# Reading a minibinder's interface with carbonyl reductase

The surface in question belongs to carbonyl reductase from Oxyrrhis marina. It consists of an exposed beta strand and the helices and loops around it. A 73-residue minibinder covers it with its first strand, the following loop and its helix.

Target sequence: MFPLLRPGGRVVNLGSMAGYLTRWSQELRDEIMASSLTIEGLEAMMSRFVADCEAGNPQSKGWPGTTYGVSKAAVHALTRIHAKALEPSKVSVNACCPGWCKSDMAGFEKPPKTAEQGADTPLWLALGIDGAPTGRFFTERREASFTGAN

Starting binder: SEAVIAINIDLIDPNRRLSLEIDRDPDTGEYSIRLRRTRLDASGRLRREVVRRYRGDLRLVVDVLAEQLRRAQ

The predicted pose of the binder on its target:
Amino acid sequence: MFPLLRPGGRVVNLGSMAGYLTRWSQELRDEIMASSLTIEGLEAMMSRFVADCEAGNPQSKGWPGTTYGVSKAAVHALTRIHAKALEPSKVSVNACCPGWCKSDMAGFEKPPKTAEQGADTPLWLALGIDGAPTGRFFTERREASFTGAN
Amino acid sequence: SEAVIAINIDLIDPNRRLSLEIDRDPDTGEYSIRLRRTRLDASGRLRREVVRRYRGDLRLVVDVLAEQLRRAQ
């Protein structure tokens, strides 16, 4: 992925509001948000999550009750790690949620957006915004926190 | 070209990574899109392959990304 980009390039990772850390233990929030976290550290965290799920007690270990949410928090962490790595190359790396398209949550209660509407924020980051930031999270064309409310 | 755009739709599973690489021709304004998948081959090596190519205007870019958002559901 990285070797294909040149100065001024933009990477947009599809994350999710489900990747908020609101139901994570403080210890795990500190670990996944640490500025020193490496790709290897993140992979180790995900292996621990899988092991805790296989043992049947992920929430008692501090994880949220959703595999999708953990996977999207991992995308958010990867975004931060890559943004630092690519900063010298003048390539931005950001995450965004397509918005209310929470089809990710198994709820088929009501689809609030079409897929075309869900494409809006990713394409705005990729093509529309002047002076792209890096290492940040967006939804509805606005910056949002990676952590969410506690 | 010089300023390549990548939108990573599925990034975590090394066997299911999916991305759009988008480039705009500065002379014509035409977009080209490569849909790229990463998967393990039979020998255990990661392969990054272009699954599909598109050329068109901005509306095509929207439609291609929207299709991938629908499939990721």

Nothing here has been assayed: every structure and every effect on binding is a model's prediction. Each variant is compared with the parent, the best design up to that point, and mutations always refer to the binder.

## A3N, N8H, I12M

Would A3N, N8H and I12M tighten or loosen the grip on the target?

Result: Loosen it, the model predicts. His8 keeps the backbone pairing but lacks Asn8's hydrogen bond to target Asn13. Met12 reaches more of a target helix and Asn3 grazes a loop, evidently without compensating. The starting design remains the parent.

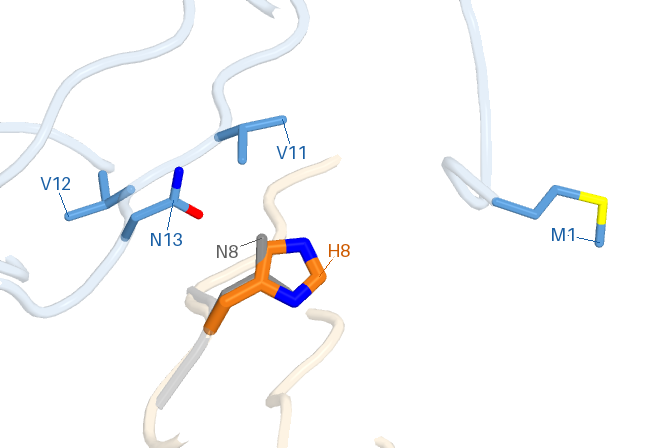
N8H beside target Val11, Val12 and Asn13, with the old side chain gray, the new one orange and target residues blue. Throughout, dashed lines are the polar contacts of just the one model drawn; some don't hold up in repeat predictions, and the text doesn't count them.

## A6N, I9P, L46D

Suppose A6N, I9P and L46D were present. Would this become a poorer binder?

Result: No, a better one, by prediction. The binder's first strand slides two residues along the target's. Asn6 takes over Asn8's bonds to target Val12, Asn13 and Leu14, while binder Val4 now pairs with Val12 and binder Glu2 with Arg10. Pro9 rests on target Val75, and Asp46 stays off the interface.

The new register plausibly explains the gain, though no single mutation can claim it. All three carry forward into the new parent.

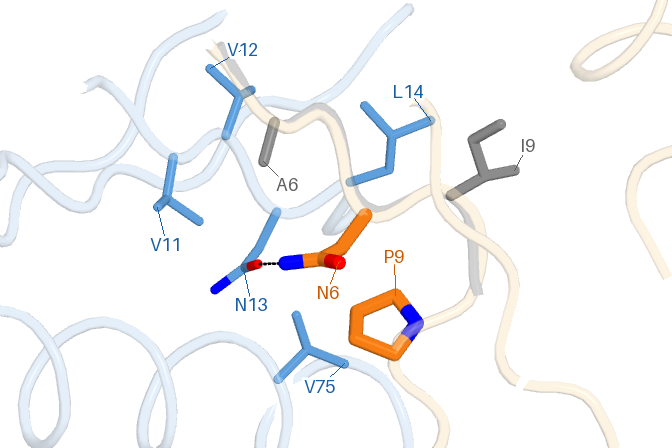
A6N and I9P near target Val12, Asn13, Leu14 and Val75, with the old binder laid onto the new pose.

## E2L, R48Q, L69F

Gain, loss or no change from E2L, R48Q and L69F?

Result: No change is predicted. Leu2 trades a salt bridge with target Arg6 for contact with Leu127, and Gln48 leaves the target's N-terminus. Phe69 keeps leucine's contacts and adds target Leu14, so this site seems to have room for a ring. The parent stays.

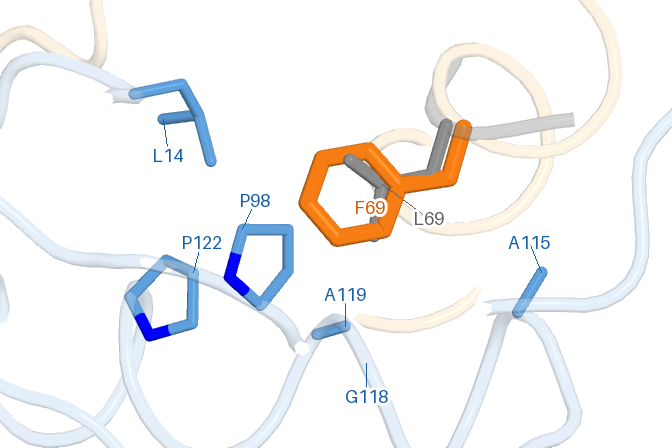
L69F among target Leu14, Pro98, Ala115, Gly118 and Ala119.

## R34A, R71N, A72V

Would R34A, R71N and A72V strengthen or weaken the hold?

Result: Neither, likely. None of these positions makes lasting contact with the target, before or after. Binder Arg70 loses a backbone hydrogen bond to target Asp104 at no apparent cost. The parent is kept.

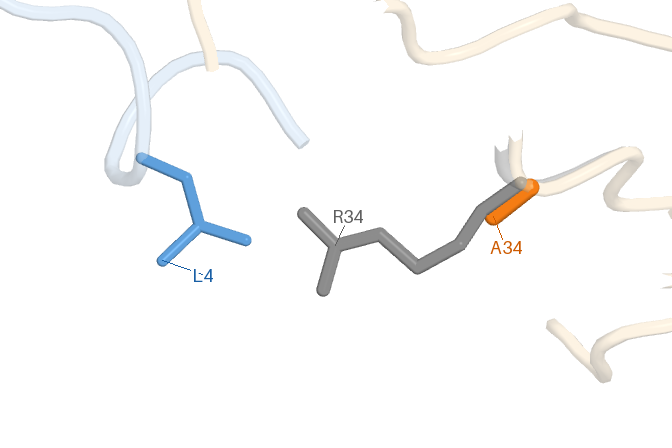
R34A, shown with target Leu4.

## I5T, E21D, V61I

Suppose the binder carried I5T, E21D and V61I. Would it bind more poorly?

Result: Yes, far more poorly, in the model. Ile5 sits against target Leu14, Pro122 and Ala126, a hydrophobic patch. Thr5 lies by Arg10 and Ala126 instead, as the strand slips back toward its starting register. Asp21 loses target Pro3, while Ile61 still meets Leu123. Perhaps the smaller, more polar threonine cannot anchor the strand. The parent stands.

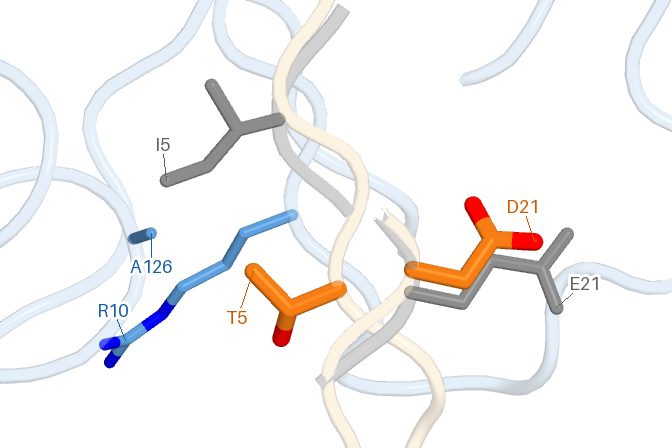
I5T and E21D with target Arg10 and Ala126, the old binder laid onto the new pose.

## E2R, N6A, R70A

Is it gain, loss or no change with E2R, N6A and R70A?

Result: No change, as computed. The salt bridges to target Arg6 and Glu116 disappear, as does the hydrogen bond to Asn13. Yet Arg2 and Ala6 preserve the backbone pairing, which suggests that it matters more than these polar side chains. The parent is unchanged.

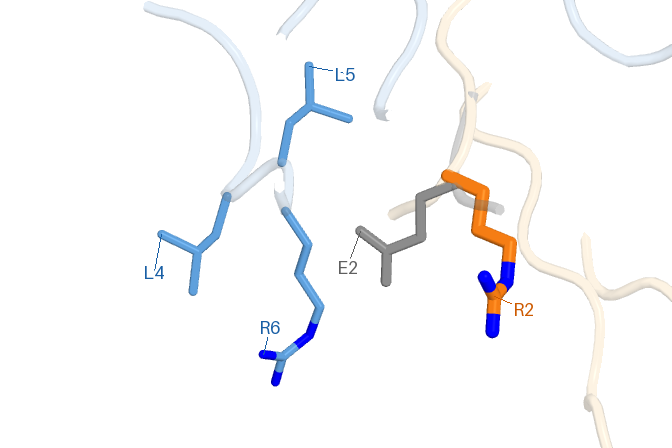
E2R next to target Leu4, Leu5 and Arg6.

## R36M, R48W, L69M

Would R36M, R48W and L69M tighten the grip or loosen it?

Result: Probably neither. Met69 keeps most of leucine's contacts, swapping target Ala115 for Leu14, as suits a flexible hydrophobic chain. Trp48 retains target Met1 but not Pro3, and position 36 stays clear of the target. The parent remains.

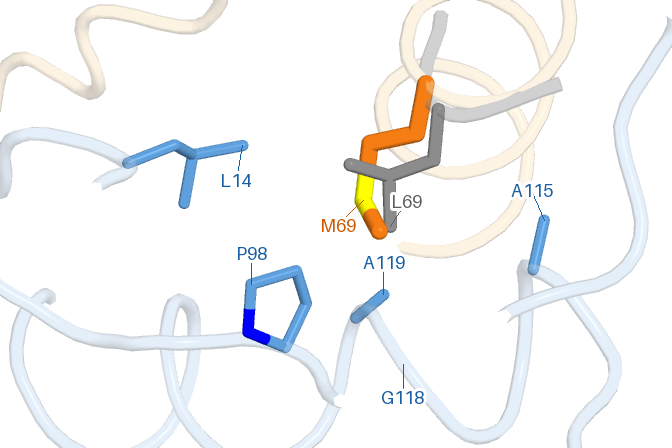
L69M among target Leu14, Pro98, Ala115, Gly118 and Ala119.

## A3T, A66S, R70I

Suppose A3T, A66S and R70I were introduced. Would binding suffer?

Result: No, it is predicted to be about as good as before. Thr3 still touches target Ala126, and Ser66, nearly as small as alanine, still fits against Ala115. Ile70 cannot bridge to target Glu116, but binder Arg59 does so instead. The parent is retained.

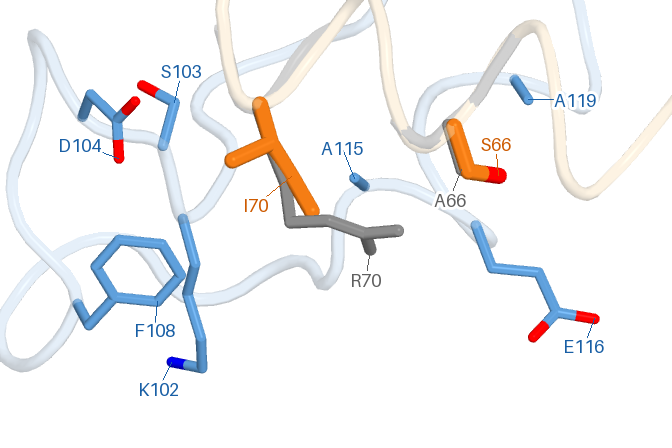
R70I and A66S near target Asp104, Ala115 and Glu116.

## E2N, V51L, L69I

Gain, loss or no change from E2N, V51L and L69I?

Result: A predicted gain. Asn2 gives up the salt bridge but hydrogen-bonds to the backbone of target Arg6 and leans on Leu5. Branched Ile69 exchanges target Pro98 for Cys101, keeping Ala115, Gly118 and Ala119. Leu51 lies away from the target. Either new fit could help, and the credit cannot be divided. This variant becomes the parent, with all three mutations.

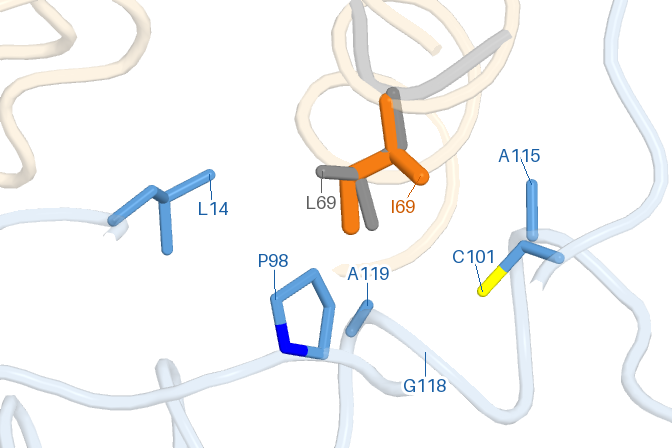
L69I among target Pro98, Cys101, Ala115, Gly118 and Ala119.

## I5H, L65V, A66G

Would I5H, L65V and A66G firm up or relax the grip?

Result: Relax it greatly, the model predicts. His5 loses target Leu14 and Ala126, though it keeps Pro122 and finds Val12. The shorter Val65 no longer reaches target Pro122, and Gly66 only skims the target helix. Hydrophobic packing seems to thin under strand and helix together, and glycine may also destabilize the binder's helix. The parent stays.

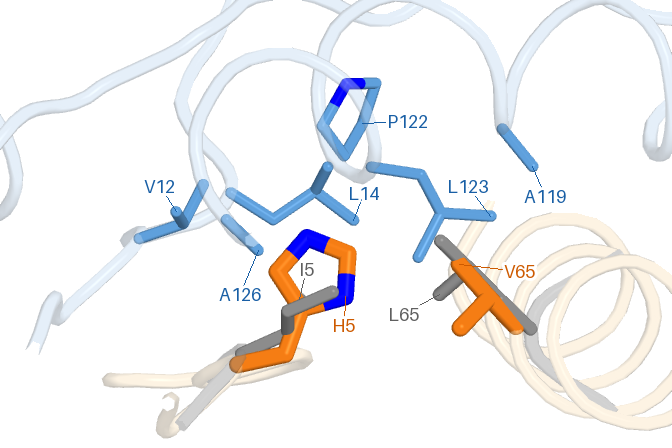
I5H and L65V facing target Val12, Leu14, Pro122, Leu123 and Ala126.

## I7V, L11V, L58F

Suppose I7V, L11V and L58F were present. Would the binder be poorer?

Result: No, about as good, by prediction. Val7 still meets target Leu14. Val11 keeps target Leu42, Ala74 and Leu78 and adds Met46, so a smaller hydrophobic residue appears sufficient. Phe58 settles on target Leu123 and Leu127 without evident benefit. The parent is kept.

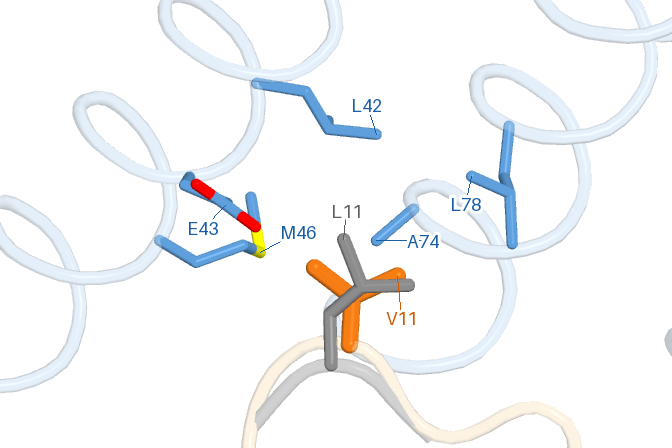
L11V among target Leu42, Met46, Ala74 and Leu78.

## A3V, A66G, I69S

Do A3V, A66G and I69S bring gain, loss or no change?

Result: Loss, as modelled. Ser69 touches target Pro98 and Gly118 but gives up Cys101, Ala115 and Ala119. Gly66 hardly reaches Ala115, while Val3 keeps target Ala126. The likely cost is the nonpolar bulk removed from the binder's helix. The parent stands.

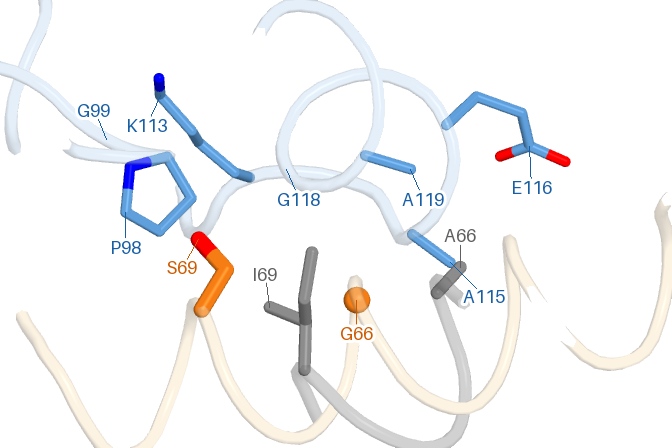
I69S and A66G near target Pro98, Ala115, Gly118 and Ala119.

## I7V, L11V, L40R

Would I7V, L11V and L40R tighten or loosen the hold?

Result: Neither, most likely. The two valines repeat their earlier hydrophobic contacts. Arg40 makes a new salt bridge with target Glu43, but an exposed charge pair competes with water, which may be why it adds little. The parent remains.

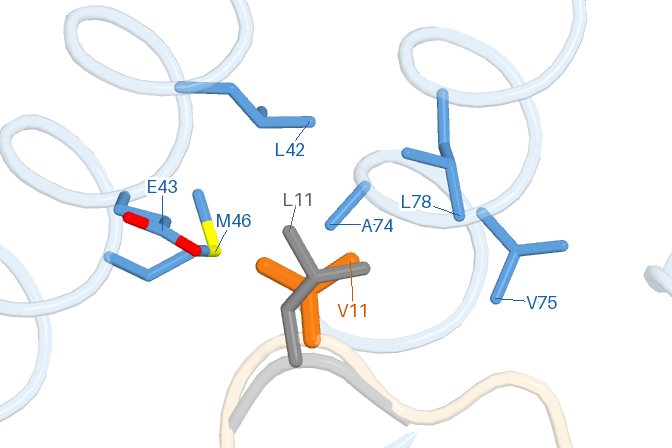
L11V beside target Leu42, Glu43, Met46, Ala74 and Leu78.

## D10S, I69L, R70E

Suppose the binder had D10S, I69L and R70E. Would it lose affinity?

Result: No, predicted affinity is about the same. Ser10 drops the hydrogen bond to target Ser71. Glu70 loses the salt bridge to target Glu116, which binder Arg59 again picks up. Leu69 nestles against target Pro98, Trp100, Gly118 and Ala119, casting doubt on whether isoleucine alone drove the earlier gain. The parent is unchanged.

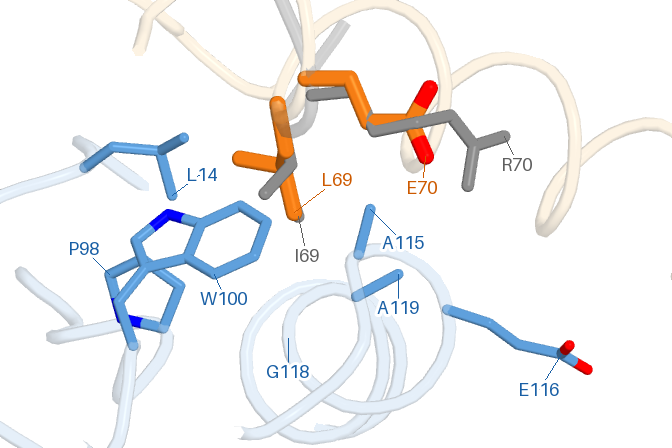
I69L and R70E near target Pro98, Trp100, Ala115 and Glu116.

## I5E, D10P, L11A

Gain, loss or no change from I5E, D10P and L11A?

Result: A large predicted loss. The model cannot place the binder reliably, so there are no new contacts to read. Presumably glutamate's charge suits Ile5's hydrophobic site badly, and alanine is too short for Leu11's. Pro10 also removes the side chain that bonds to target Ser71 and may distort the loop. The parent stays.

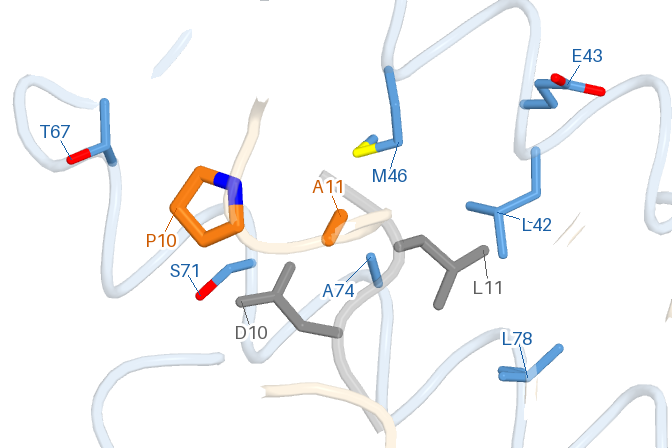
L11A and D10P with target Leu42, Ser71, Ala74 and Leu78.

## L65K, I69T, Q73R

Would L65K, I69T and Q73R strengthen or weaken the grip?

Result: Weaken it sharply, by prediction. Lys65 abandons target Ala119, Pro122 and Leu123 and merely brushes Leu14. Thr69 and Arg73 make no lasting contact, and binder Ala66 and Arg70 lose contacts too. The helix appears to peel away, plausibly because its hydrophobic face now carries charged and polar groups. The parent is retained.

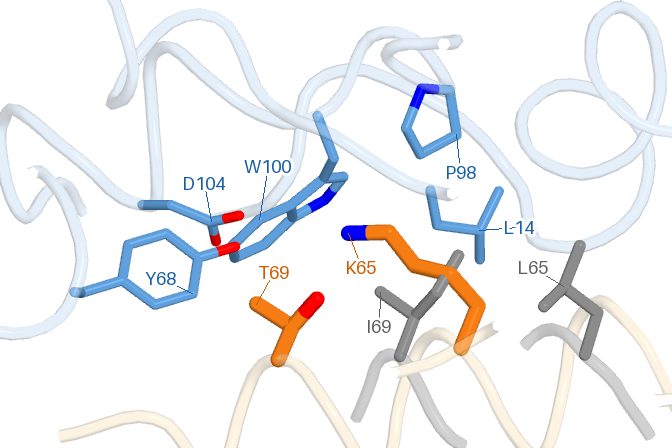
I69T and L65K with target Leu14, Pro98 and Trp100, the old binder laid onto the new pose.

## I5G, V61Y, L65R

Suppose I5G, V61Y and L65R were present. Would this be a poorer binder?

Result: Yes, a far poorer one is predicted, with no trustworthy placement on the target. Going by the parent's contacts, Gly5 would leave a gap over target Leu14 and Pro122, and Arg65 would bring charge to the same patch. Tyr61 might crowd target Leu123. The parent stands.

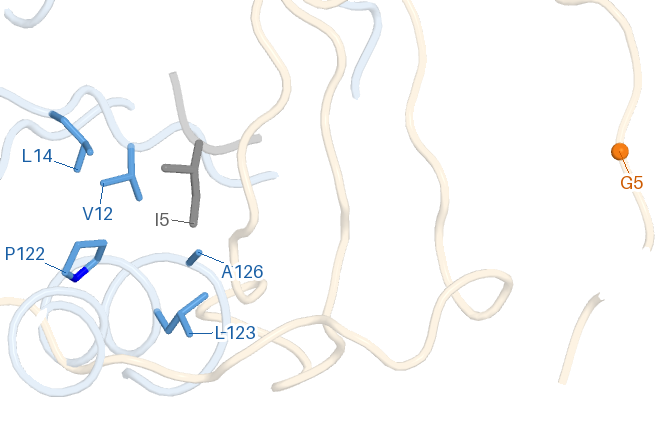
I5G near target Leu14, Pro122 and Ala126, with the variant laid onto the parent's pose.

## E21K, A66L, R70K

Is it gain, loss or no change with E21K, A66L and R70K?

Result: A predicted loss. Lys21 gains target Leu5, while Lys70 loses its hold on the target. Leu66 swaps target Glu116 for Ala119, and binder Ile69 slips off Cys101 and Ala115. Since other replacements of Arg70 are tolerated, leucine's bulk at 66 is the likelier cause. The parent is kept.

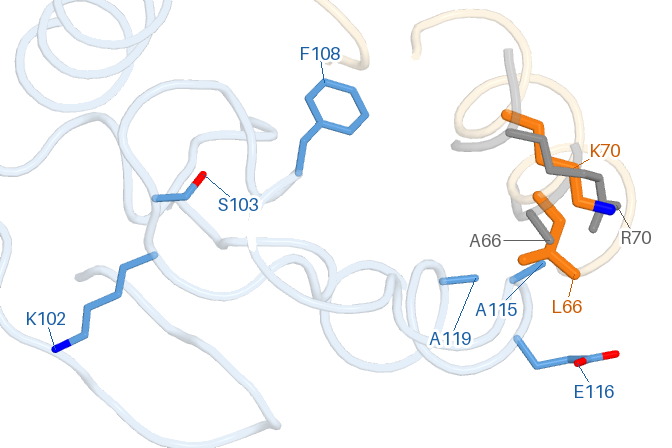
A66L and R70K near target Ala115, Glu116 and Ala119.

## V4Y, L58I, R70Y

Would V4Y, L58I and R70Y tighten or loosen the grip?

Result: Neither, the model suggests. Tyr4 preserves the contact with target Leu5 and the backbone bonds to Arg10 and Val12, which need no particular side chain. Ile58 grazes target Leu127 as leucine does, and Tyr70 keeps only a light touch on Ala115. The parent remains.

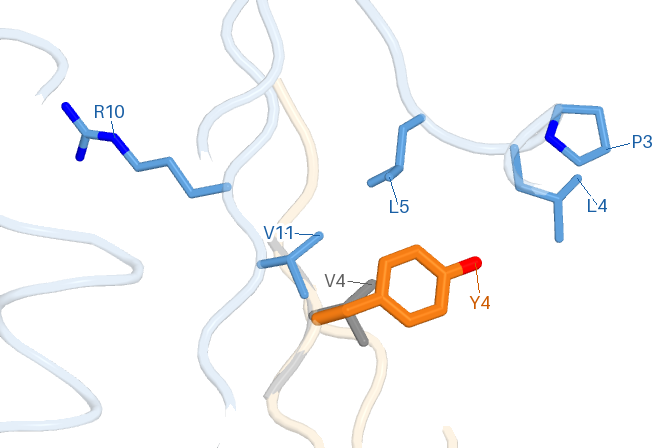
V4Y beside target Leu5, Arg10 and Val11.

## What this target wants

The best design overall carries E2N, A6N, I9P, L46D, V51L and L69I. It is predicted to bind far better than the start, with a confidently modelled interface.

Final binder: SNAVININPDLIDPNRRLSLEIDRDPDTGEYSIRLRRTRLDASGRDRREVLRRYRGDLRLVVDVLAEQIRRAQ

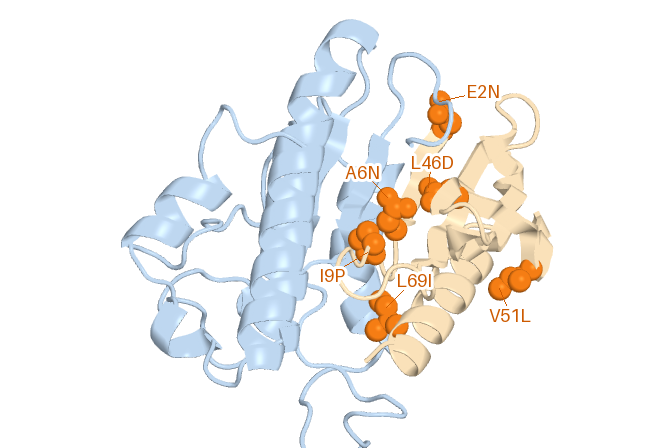
The whole final complex, with the target pale blue, the binder pale orange and side chains that differ from the start as orange spheres.

The predictions favor a binder that extends the target's sheet, with positions 2, 4 and 6 pairing through their backbone with target Arg10, Val12 and Leu14. Side chains at those three positions can vary.

They also favor binder Ile5 and Leu65 on the hydrophobic patch around target Pro122. Every variant that replaces either fares far worse, although always alongside other mutations. Position 69 suits a sizeable hydrophobic residue over target Gly118 and Ala119, and position 66 a small one, alanine or serine. In the loop, leucine or valine at 11 fits against target Leu42 and Leu78, while binder Pro9 and Ile12 cover neighboring nonpolar surface.

The changes to avoid, on these predictions, are polar, charged or shortened side chains at 5 and 65, small polar ones at 69, and glycine or bulk at 66. Salt bridges around the rim come and go with little computed effect, so backbone pairing and hydrophobic fit appear to carry this interface.